Designing an antibody Fv against a GYD family protein

The chemical problem at this site is to cover a largely helical surface where nonpolar side chains lie among many acidic ones. Burying the former is generally favorable, but burying a carboxylate costs hydration unless a hydrogen-bond donor or positive charge compensates. The target is a GYD family protein, possibly one domain of it. All structures and outcomes here are computed, and none is measured.

Target sequence: MPTYAAIATIETGQFQNAQELAAIWGDVRADLEAQDCDLQDAYVLLGERDVLLVFDAPDREAALQASIAAERYGIDMQTMEAMDVEKLGDVVQDL

Starting Fv: VH: QVQLVQSGAEVKKPGASVKVSCKASGYTLKRAFLHWVRQAPGQGLEWMGETFSKYDITTYNEKFKGKATMTRDTSTSTAYMELSSLRSEDTAVYYCTILGPGIGALRYWGQGTLVTVSS VL: DIVMTQTPLSLSVTPGQPASISCRSSQSLDKYKYNTLLEWYLQKPGQSPKLLIYKFSNRASGVPDRFSGSGSGTGFTLKISRVEAEDVGVYYCFQDSLLSSTFGGGTKLEIK

Computed backbone of the complex, before any changes:
């Protein structure tokens, strides 16, 4: 399955209380799994963006649907297809 | 703090169209999931459709495809729902409502707009 | 499309007594496409609907603890442990998915 990286920003001013904010990560994971996506890694980021997710999806449509479903909880996601750096060598080998 | 204010009541003749507005304050429409819901007199709530503003994606209840058009203007923080070819059965209160972040449920509701279709 | 069927259509309850409202979906919400959510709303006379329960069983902020939601699969229940006069109105279940959303037909609660 292709790999995707999603960089997310949480707009905390939209939340009513800390429990709402803390609950979204369980919901995001559940949305990914419901779309047959496999969450590989999740990281809290230092800086302007808040979270990095790395997940596998069956295709681009599934990755997009999972991303939109997760945005229901008030996060702004930018989802990108990713390729393992080691595969780059294979791609350029026949040049 | 979040408030949805809808346009006022309208009286229309059959065959006309109507455009209901919904202005958001305290909340940005740029990434909102905004829904439209109708309620005919004495009847229950009926989901009409939703718009996810980030990608300008609209999903309609099949019943309203070709009948309703949902748009928005993020610069004025205003959503619109237009109904064409009005019939008396379209007499209803029309609500806009937005998902609350963190809960994924319709937390914020407009006051409703009564549309009356009569000869 | 998922059909949501509520029972009863109306109920009349003596203050202080419990009430129970059922909602049944035409398909299992556990297995439907996308992470489908179930919610409960109250519309008091002359008002816009107000969220009571989200994600099956979570009470919305400001909702008294006498309200509880339960259920999974195709069957869902809203319970009020002790009905008060302020609870009068029409209760709706609602399923929310990325494909479509559907309200139940509503249950009118009255005080005896």

Numbering runs sequentially along each chain, without an antibody numbering scheme. Each trial is compared with the baseline, the best design so far, which is initially the starting Fv.

Trial 1 is heavy-chain Tyr27Trp + Phe33Met, both in CDR-H1. Tyr27 rests against target Gln14, and Phe33 against target Ile68, Glu71 and Arg72. Predicted binding suffers. No reliable placement of the Fv emerges, so new contacts cannot be assigned. Flexible methionine may be a poor replacement for a flat ring, though either substitution could be responsible.

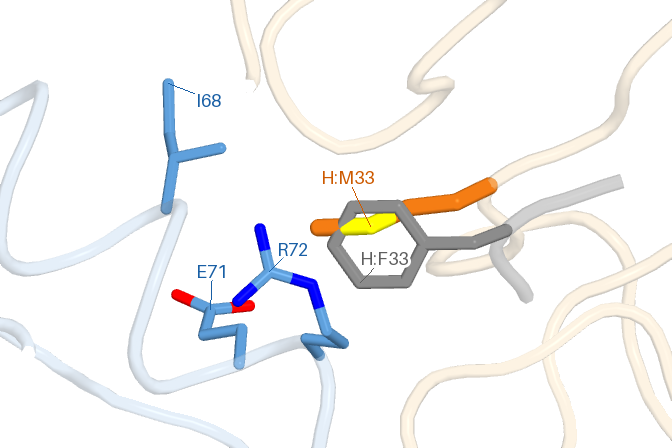
Heavy-chain Phe33Met beside target Ile68, Glu71 and Arg72, with the old side chain gray, the new one orange and target residues blue. Each close-up shows one of several predicted models, with close polar atoms joined by dashes; the text goes by what most predictions agree on, which may be fewer bonds.

Trial 2 pairs heavy-chain Ile103Pro with light-chain Leu37Phe. The old side chains touch target Glu20 and Tyr73, respectively. This pair tends to leave predicted binding alone, and the baseline stands. Both replacements keep those partners, while light-chain Tyr34 loses target Gln65 and light-chain Asn35 loses its backbone hydrogen bond to target Arg72. Both positions appear to tolerate another nonpolar shape.

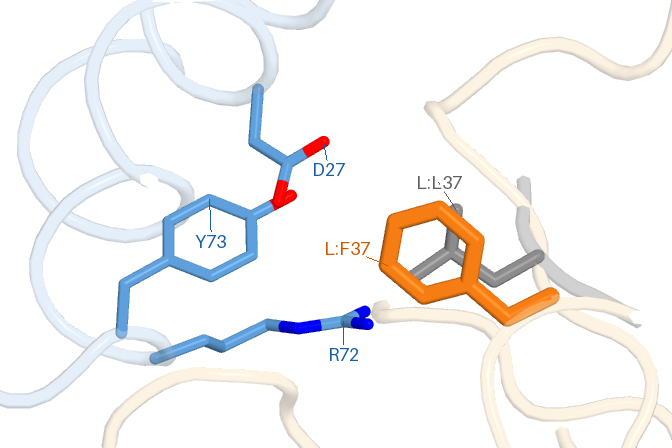
Light-chain Leu37Phe near target Asp27, Arg72 and Tyr73.

Trial 3 combines heavy-chain Phe52Thr + Gly102Lys with light-chain Leu37His + Lys55Asn. Phe52 covers target Ile68 and Glu71, and Gly102 hydrogen-bonds to target Tyr73, backbone to backbone. Leu37 also touches that tyrosine, while Lys55 pairs with target Asp27. With these substitutions, the complex is expected to be far less stable. Its geometry is uncertain, but removing both an aromatic surface and a salt bridge is plausibly costly.

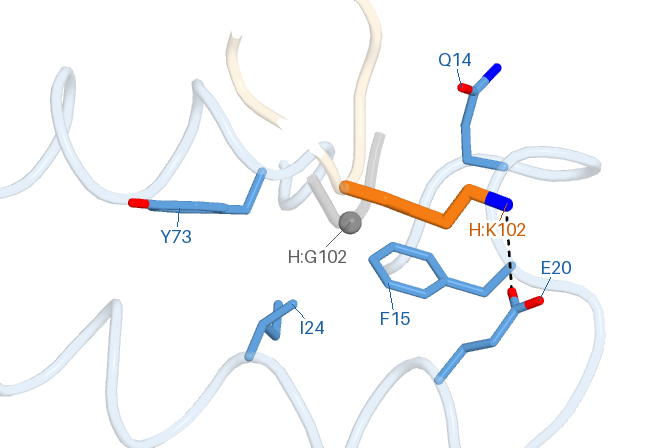
Heavy-chain Gly102Lys near target Phe15, Glu20, Ile24 and Tyr73.

Consider trial 4, heavy-chain Tyr27Thr + Gly104Trp. Tyr27 contacts target Gln14, and Gly104, in CDR-H3, grazes target Arg72 and Tyr73. Relative to the baseline, predicted affinity is lowered. The model offers no dependable arrangement. Tryptophan may overfill the space beside the glycine, although the lost tyrosine ring could also matter.

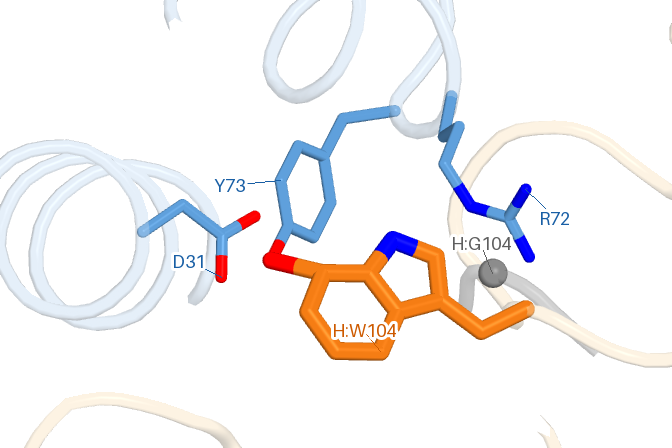
Heavy-chain Gly104Trp near target Asp31, Arg72 and Tyr73.

Trial 5 is heavy-chain Phe33Asn + Tyr55Phe + Pro101Trp + Tyr108Gly. Phe33 lies on target Ile68, Glu71 and Arg72, and Tyr55 on target Leu64 and Ile68. Pro101 meets target Gln14, which Tyr108 only brushes. Should these be adopted, the target is predicted to be held much more weakly. The binding mode is unresolved. Asparagine probably covers isoleucine poorly, and replacing proline may loosen CDR-H3.

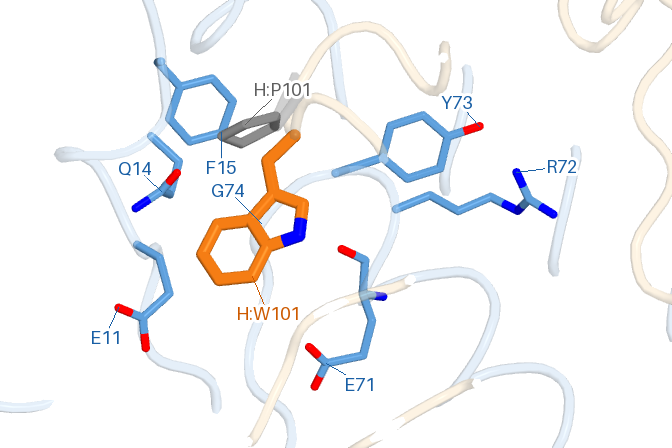
Heavy-chain Pro101Trp near target Gln14, Phe15, Arg72 and Tyr73.

Trial 6 joins heavy-chain Arg31Phe + Gly102Pro + Leu106Asn to light-chain Asn35Gly. Arg31 pairs with target Glu11 and touches target Asp76, Gly102 bonds to the target Tyr73 backbone, and Leu106 has no lasting partner. Asn35 hydrogen-bonds to target Asp31 and Arg72. Computed binding suffers greatly, and no trustworthy structure results. Lost polar interactions are a plausible cause: proline has no backbone NH, and glycine has no side-chain amide.

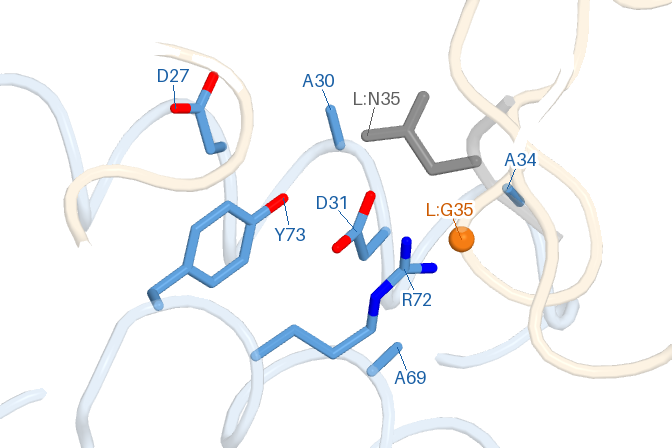
Light-chain Asn35Gly near target Asp27, Asp31, Arg72 and Tyr73.

Trial 7 brings heavy-chain Arg31Leu + Tyr55Asn + Gly102Ala together with light-chain Leu37Phe. Arg31 contacts target Glu11 and Asp76, Tyr55 covers target Leu64 and Ile68, and both Gly102 and Leu37 meet target Tyr73. The set tends to worsen predicted binding and leaves the docking uncertain. Leu37Phe is tolerated in trial 2, so suspicion falls on the heavy chain, where a nonpolar group now faces acids and an amide faces hydrocarbon.

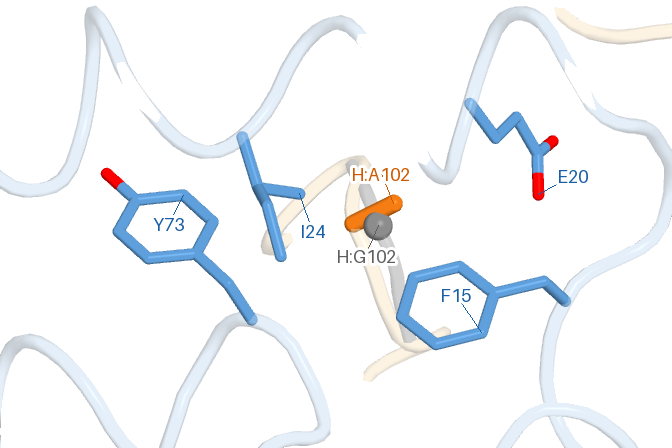
Heavy-chain Gly102Ala near target Phe15, Glu20, Ile24 and Tyr73.

Trial 8 is light-chain Tyr34Trp + Leu99Phe. Tyr34, in CDR-L1, touches target Gln35 and Gln65 and hydrogen-bonds to the latter. Leu99, in CDR-L3, makes no persistent contact. Once the binder acquires this pair, the modelled complex is more stable, and both enter the baseline. Trp34 gives up the hydrogen bond but extends to target Ala69, while Phe99 and light-chain Leu98 reach target Ile68. Wider nonpolar coverage of this helix probably outweighs the lost bond.

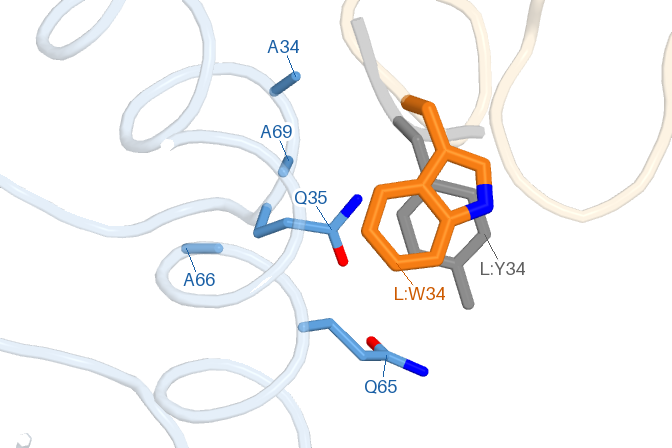
Light-chain Tyr34Trp near target Gln35, Gln65 and Ala69.

Consider trial 9, heavy-chain Tyr27Arg + Tyr55Pro + Ile103Asn with light-chain Leu98Ile. Tyr27 touches target Gln14, Tyr55 target Leu64 and Ile68, and Ile103 target Glu20. Leu98 spans target Ile68, Ala69 and Arg72. Predicted affinity is sharply lowered. Arg27 and Asn103 find no stable partners, Ile98 loses target Ile68, and light-chain Asn35 loses its hydrogen bond to target Asp31. Pro55 keeps its neighbors but has less surface to offer, so thinner packing is a likely contributor.

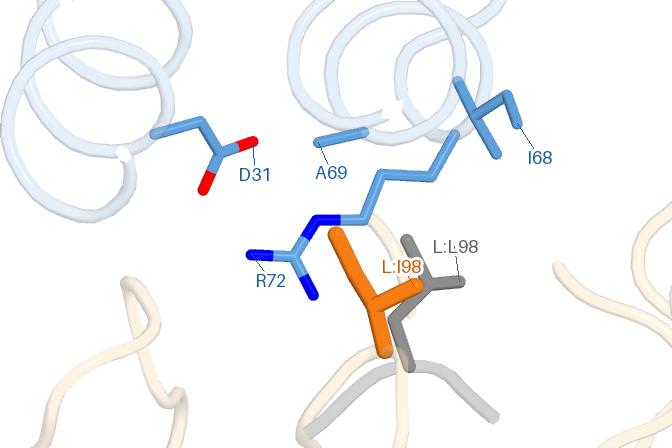
Light-chain Leu98Ile near target Ile68, Ala69 and Arg72.

Trial 10 is heavy-chain Lys30Arg + Ile103Thr. Lys30 has no consistent partner, and Ile103 lies against target Glu20. With this pair, the target is predicted to be held more tightly, and both are kept. Arg30 forms a salt bridge with target Asp76, while Thr103 only skims target Glu20 and Tyr73. Arginine's longer reach may help, as may withdrawing hydrocarbon from a carboxylate.

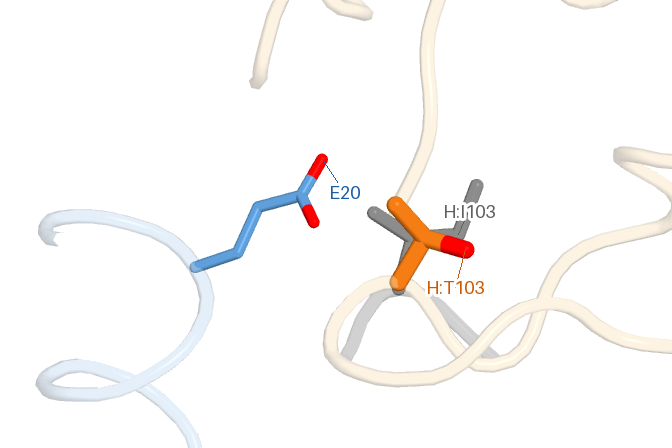
Heavy-chain Ile103Thr beside target Glu20.

Trial 11 is heavy-chain Arg31Ser + Gly104Ala. Arg31 forms a salt bridge with target Glu11 and touches target Asp76, while Gly104 sits at the edge of target Arg72 and Tyr73. Predicted binding improves, and the pair joins the baseline. Ser31 gives up the salt bridge, and heavy-chain Gly26 loses a hydrogen bond to target Gln14, but Ala104 settles against both of its neighbors. A methyl group may fill a gap too small for the tryptophan of trial 4.

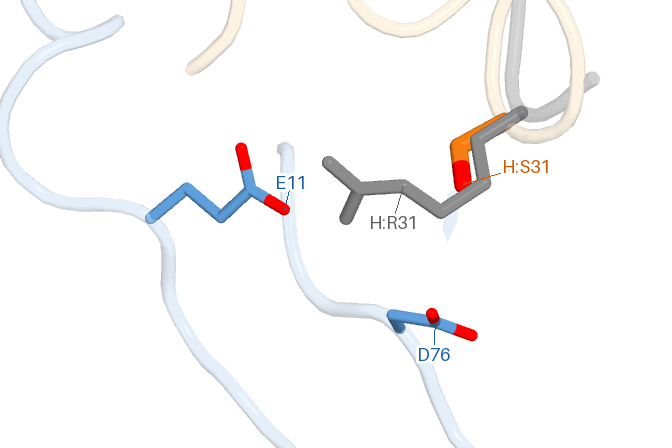
Heavy-chain Arg31Ser near target Glu11 and Asp76.

Trial 12 combines heavy-chain Tyr27Arg + Gly102Ser with light-chain Leu37Trp + Ala60His. Tyr27 contacts target Gln14, Gly102 bonds to the target Tyr73 backbone, Leu37 now only grazes target Arg72 and Tyr73, and Ala60 is not engaged. The set tends to improve predicted binding and becomes the baseline.

Arg27 pairs with target Glu11, to which heavy-chain Thr28 now hydrogen-bonds. Ser102 keeps the backbone bond, touches target Phe15 and donates a hydrogen bond to the target Glu20 backbone. Trp37 lies against target Asp27 and Tyr73, hydrogen-bonding to the latter, while His60 remains unengaged. The gain may be shared among these contacts. Arg27 has no partner in trial 9, so the intervening removal of heavy-chain Arg31 may have freed the glutamate for it.

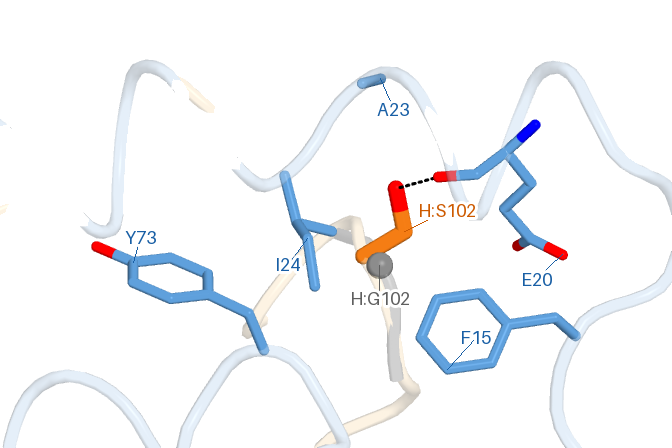
Heavy-chain Gly102Ser near target Phe15, Glu20, Ile24 and Tyr73.

Trial 13 pairs heavy-chain Arg27Tyr with light-chain Asn35Gly. Arg27 holds target Glu11, and Asn35 hydrogen-bonds to target Asp27, Asp31, Arg72 and Tyr73. Assuming both substitutions, the computed complex is less stable. Tyr27 returns to target Gln14, heavy-chain Thr28 releases target Glu11, and Gly35 keeps only its backbone bonds. Extra packing by light-chain Trp34 apparently cannot repay these polar losses.

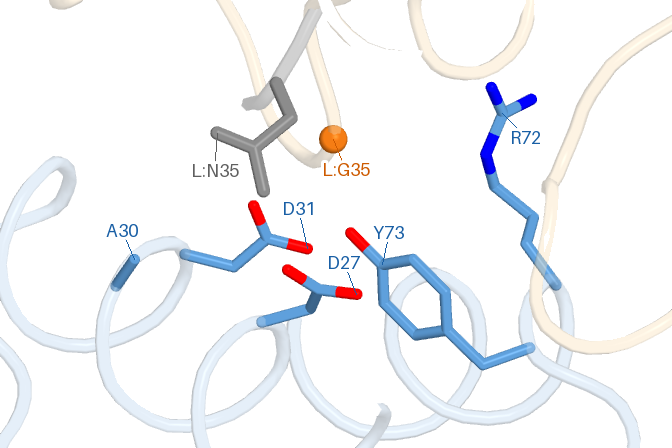
Light-chain Asn35Gly near target Asp27, Asp31, Arg72 and Tyr73.

Consider trial 14, heavy-chain Ser31Trp + Leu99Ile. Ser31 lightly brushes target Glu11 and Asp76, and Leu99 rests on target Arg72. Predicted affinity is lowered. Ile99 keeps its partner, and Trp31 contacts target Thr9, Glu11 and Asp76, hydrogen-bonding to the aspartate. However, heavy-chain Thr28 loses target Glu11. The bulky ring may displace interactions worth more than those it adds.

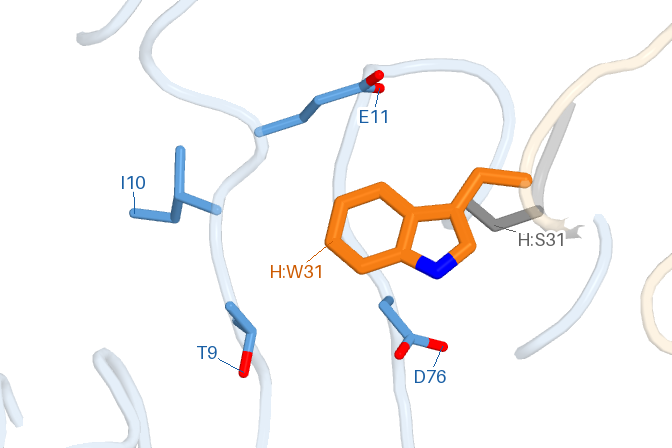
Heavy-chain Ser31Trp near target Thr9, Glu11 and Asp76.

Trial 15 joins heavy-chain Gly26Arg + Arg30Lys + Tyr55Pro to light-chain Ser97Gly. The Gly26 backbone bonds to target Gln14, Arg30 pairs with target Asp76, Tyr55 covers target Leu64 and Ile68, and Ser97 skims target Arg72. Should these be adopted, the expected hold on the target is much weaker. Arg26 and Lys30 have no steady partners and heavy-chain Thr28 loses target Glu11, although Pro55 and Gly97 keep their neighbors. A new salt bridge from light-chain Asp96 to target Arg72 seems insufficient to offset the disengaged CDR-H1.

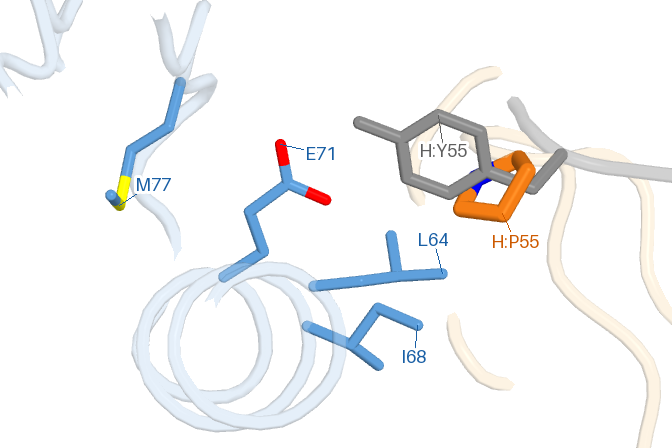
Heavy-chain Tyr55Pro near target Leu64, Ile68, Glu71 and Met77.

Trial 16 is heavy-chain Leu99Pro + Ser102Gly. Leu99 lies on target Arg72, and Ser102 engages target Phe15, Glu20 and Tyr73. Modelled binding suffers badly. Pro99 loses contact, Gly102 retains only glancing ones, and heavy-chain Gly26 and Thr28 lose hydrogen bonds. The starting Fv makes the backbone bond with glycine at 102, so its loss here suggests that proline distorts CDR-H3.

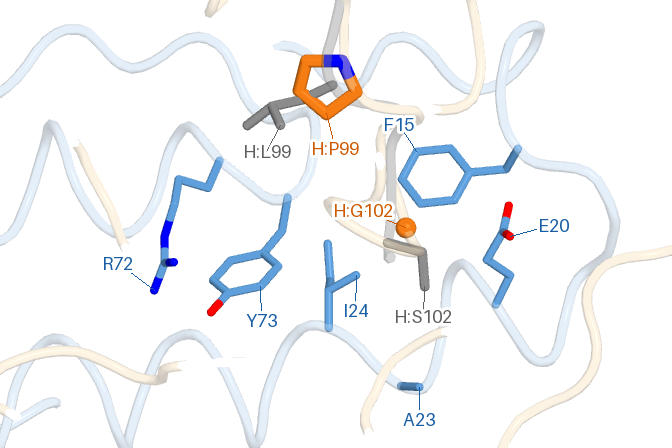
Heavy-chain Leu99Pro + Ser102Gly near target Phe15, Glu20, Arg72 and Tyr73.

Trial 17 is light-chain Lys33Ile + Asn35Leu. The Lys33 backbone bonds to target Gln35, and Asn35 links target Asp27, Asp31, Arg72 and Tyr73. The pair tends to worsen predicted binding. Ile33 disengages, and Leu35 merely lies against target Asp31 and Gln35. Leucine resembles asparagine in size but has no polar side-chain atoms, which probably makes it a poor neighbor for aspartate.

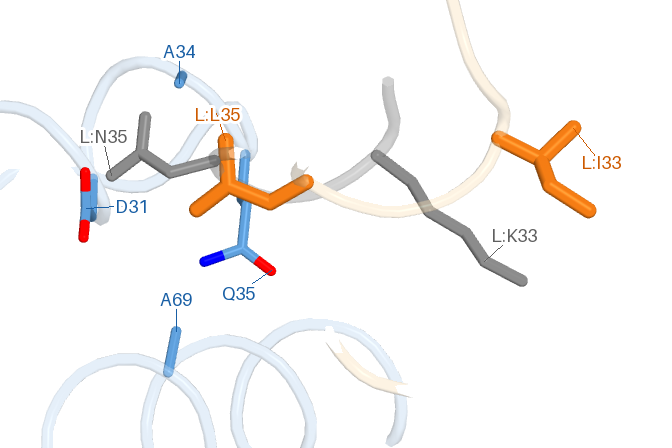
Light-chain Lys33Ile + Asn35Leu near target Asp31 and Gln35, with the old binder laid onto the new pose.

Trial 18 is heavy-chain Ser31Val + Phe33Ile + Ile57Val + Gly100Pro. Phe33 covers target Ile68, Glu71 and Arg72. The other contacts are faint: Ser31 with target Glu11 and Asp76, Ile57 with target Ile68, and Gly100 with target Arg72. With this set, the complex is predicted to be far less stable, and no credible arrangement is found. Losing the ring or constraining CDR-H3 could each contribute.

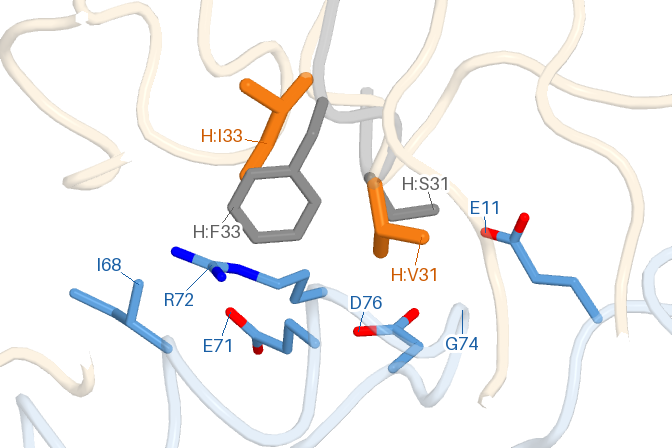
Heavy-chain Ser31Val + Phe33Ile near target Glu11, Ile68, Arg72 and Asp76.

The best design is therefore that of trial 12. It carries heavy-chain Tyr27Arg + Lys30Arg + Arg31Ser + Gly102Ser + Ile103Thr + Gly104Ala and light-chain Tyr34Trp + Leu37Trp + Ala60His + Leu99Phe. It is predicted to bind far better than the starting Fv, with a confidently modelled interface.

Final Fv: VH: QVQLVQSGAEVKKPGASVKVSCKASGRTLRSAFLHWVRQAPGQGLEWMGETFSKYDITTYNEKFKGKATMTRDTSTSTAYMELSSLRSEDTAVYYCTILGPSTAALRYWGQGTLVTVSS VL: DIVMTQTPLSLSVTPGQPASISCRSSQSLDKYKWNTWLEWYLQKPGQSPKLLIYKFSNRHSGVPDRFSGSGSGTGFTLKISRVEAEDVGVYYCFQDSLFSSTFGGGTKLEIK

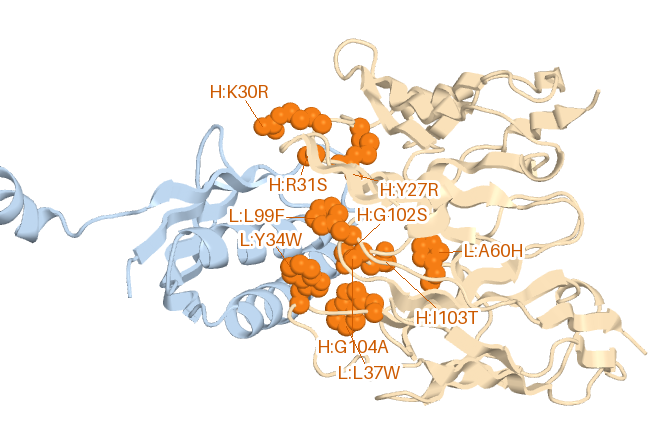
The whole final complex, with the target pale blue, the binder pale orange and side chains that differ from the start shown as orange spheres.

What this target wants must be inferred from groups of substitutions, since none is tried alone. Over target Leu64, Ile68, Ala69 and Arg72, the predictions favor broad nonpolar side chains: heavy-chain Phe33, Phe52, Tyr55 and Leu99, and light-chain Leu98 and Phe99, with light-chain Trp34 alongside at target Gln65. Around target Tyr73, they favor small residues in CDR-H3, heavy-chain Ser102 and Ala104, together with the hydrogen-bonding ring of light-chain Trp37.

At the target's acids, the predictions favor well-placed charges and donors. Heavy-chain Arg27 and Thr28 serve target Glu11, heavy-chain Arg30 and Lys54 serve target Asp76, and Lys54 also reaches target Glu71. Light-chain Lys55 and Asn35 meet target Asp27 and Asp31. The predictions argue against removing the rings at heavy-chain 33, 52 and 55, putting nonpolar side chains at heavy-chain 31, crowding heavy-chain 102 or 104, placing proline at heavy-chain 99, 100 or 102, and losing the amide of light-chain Asn35.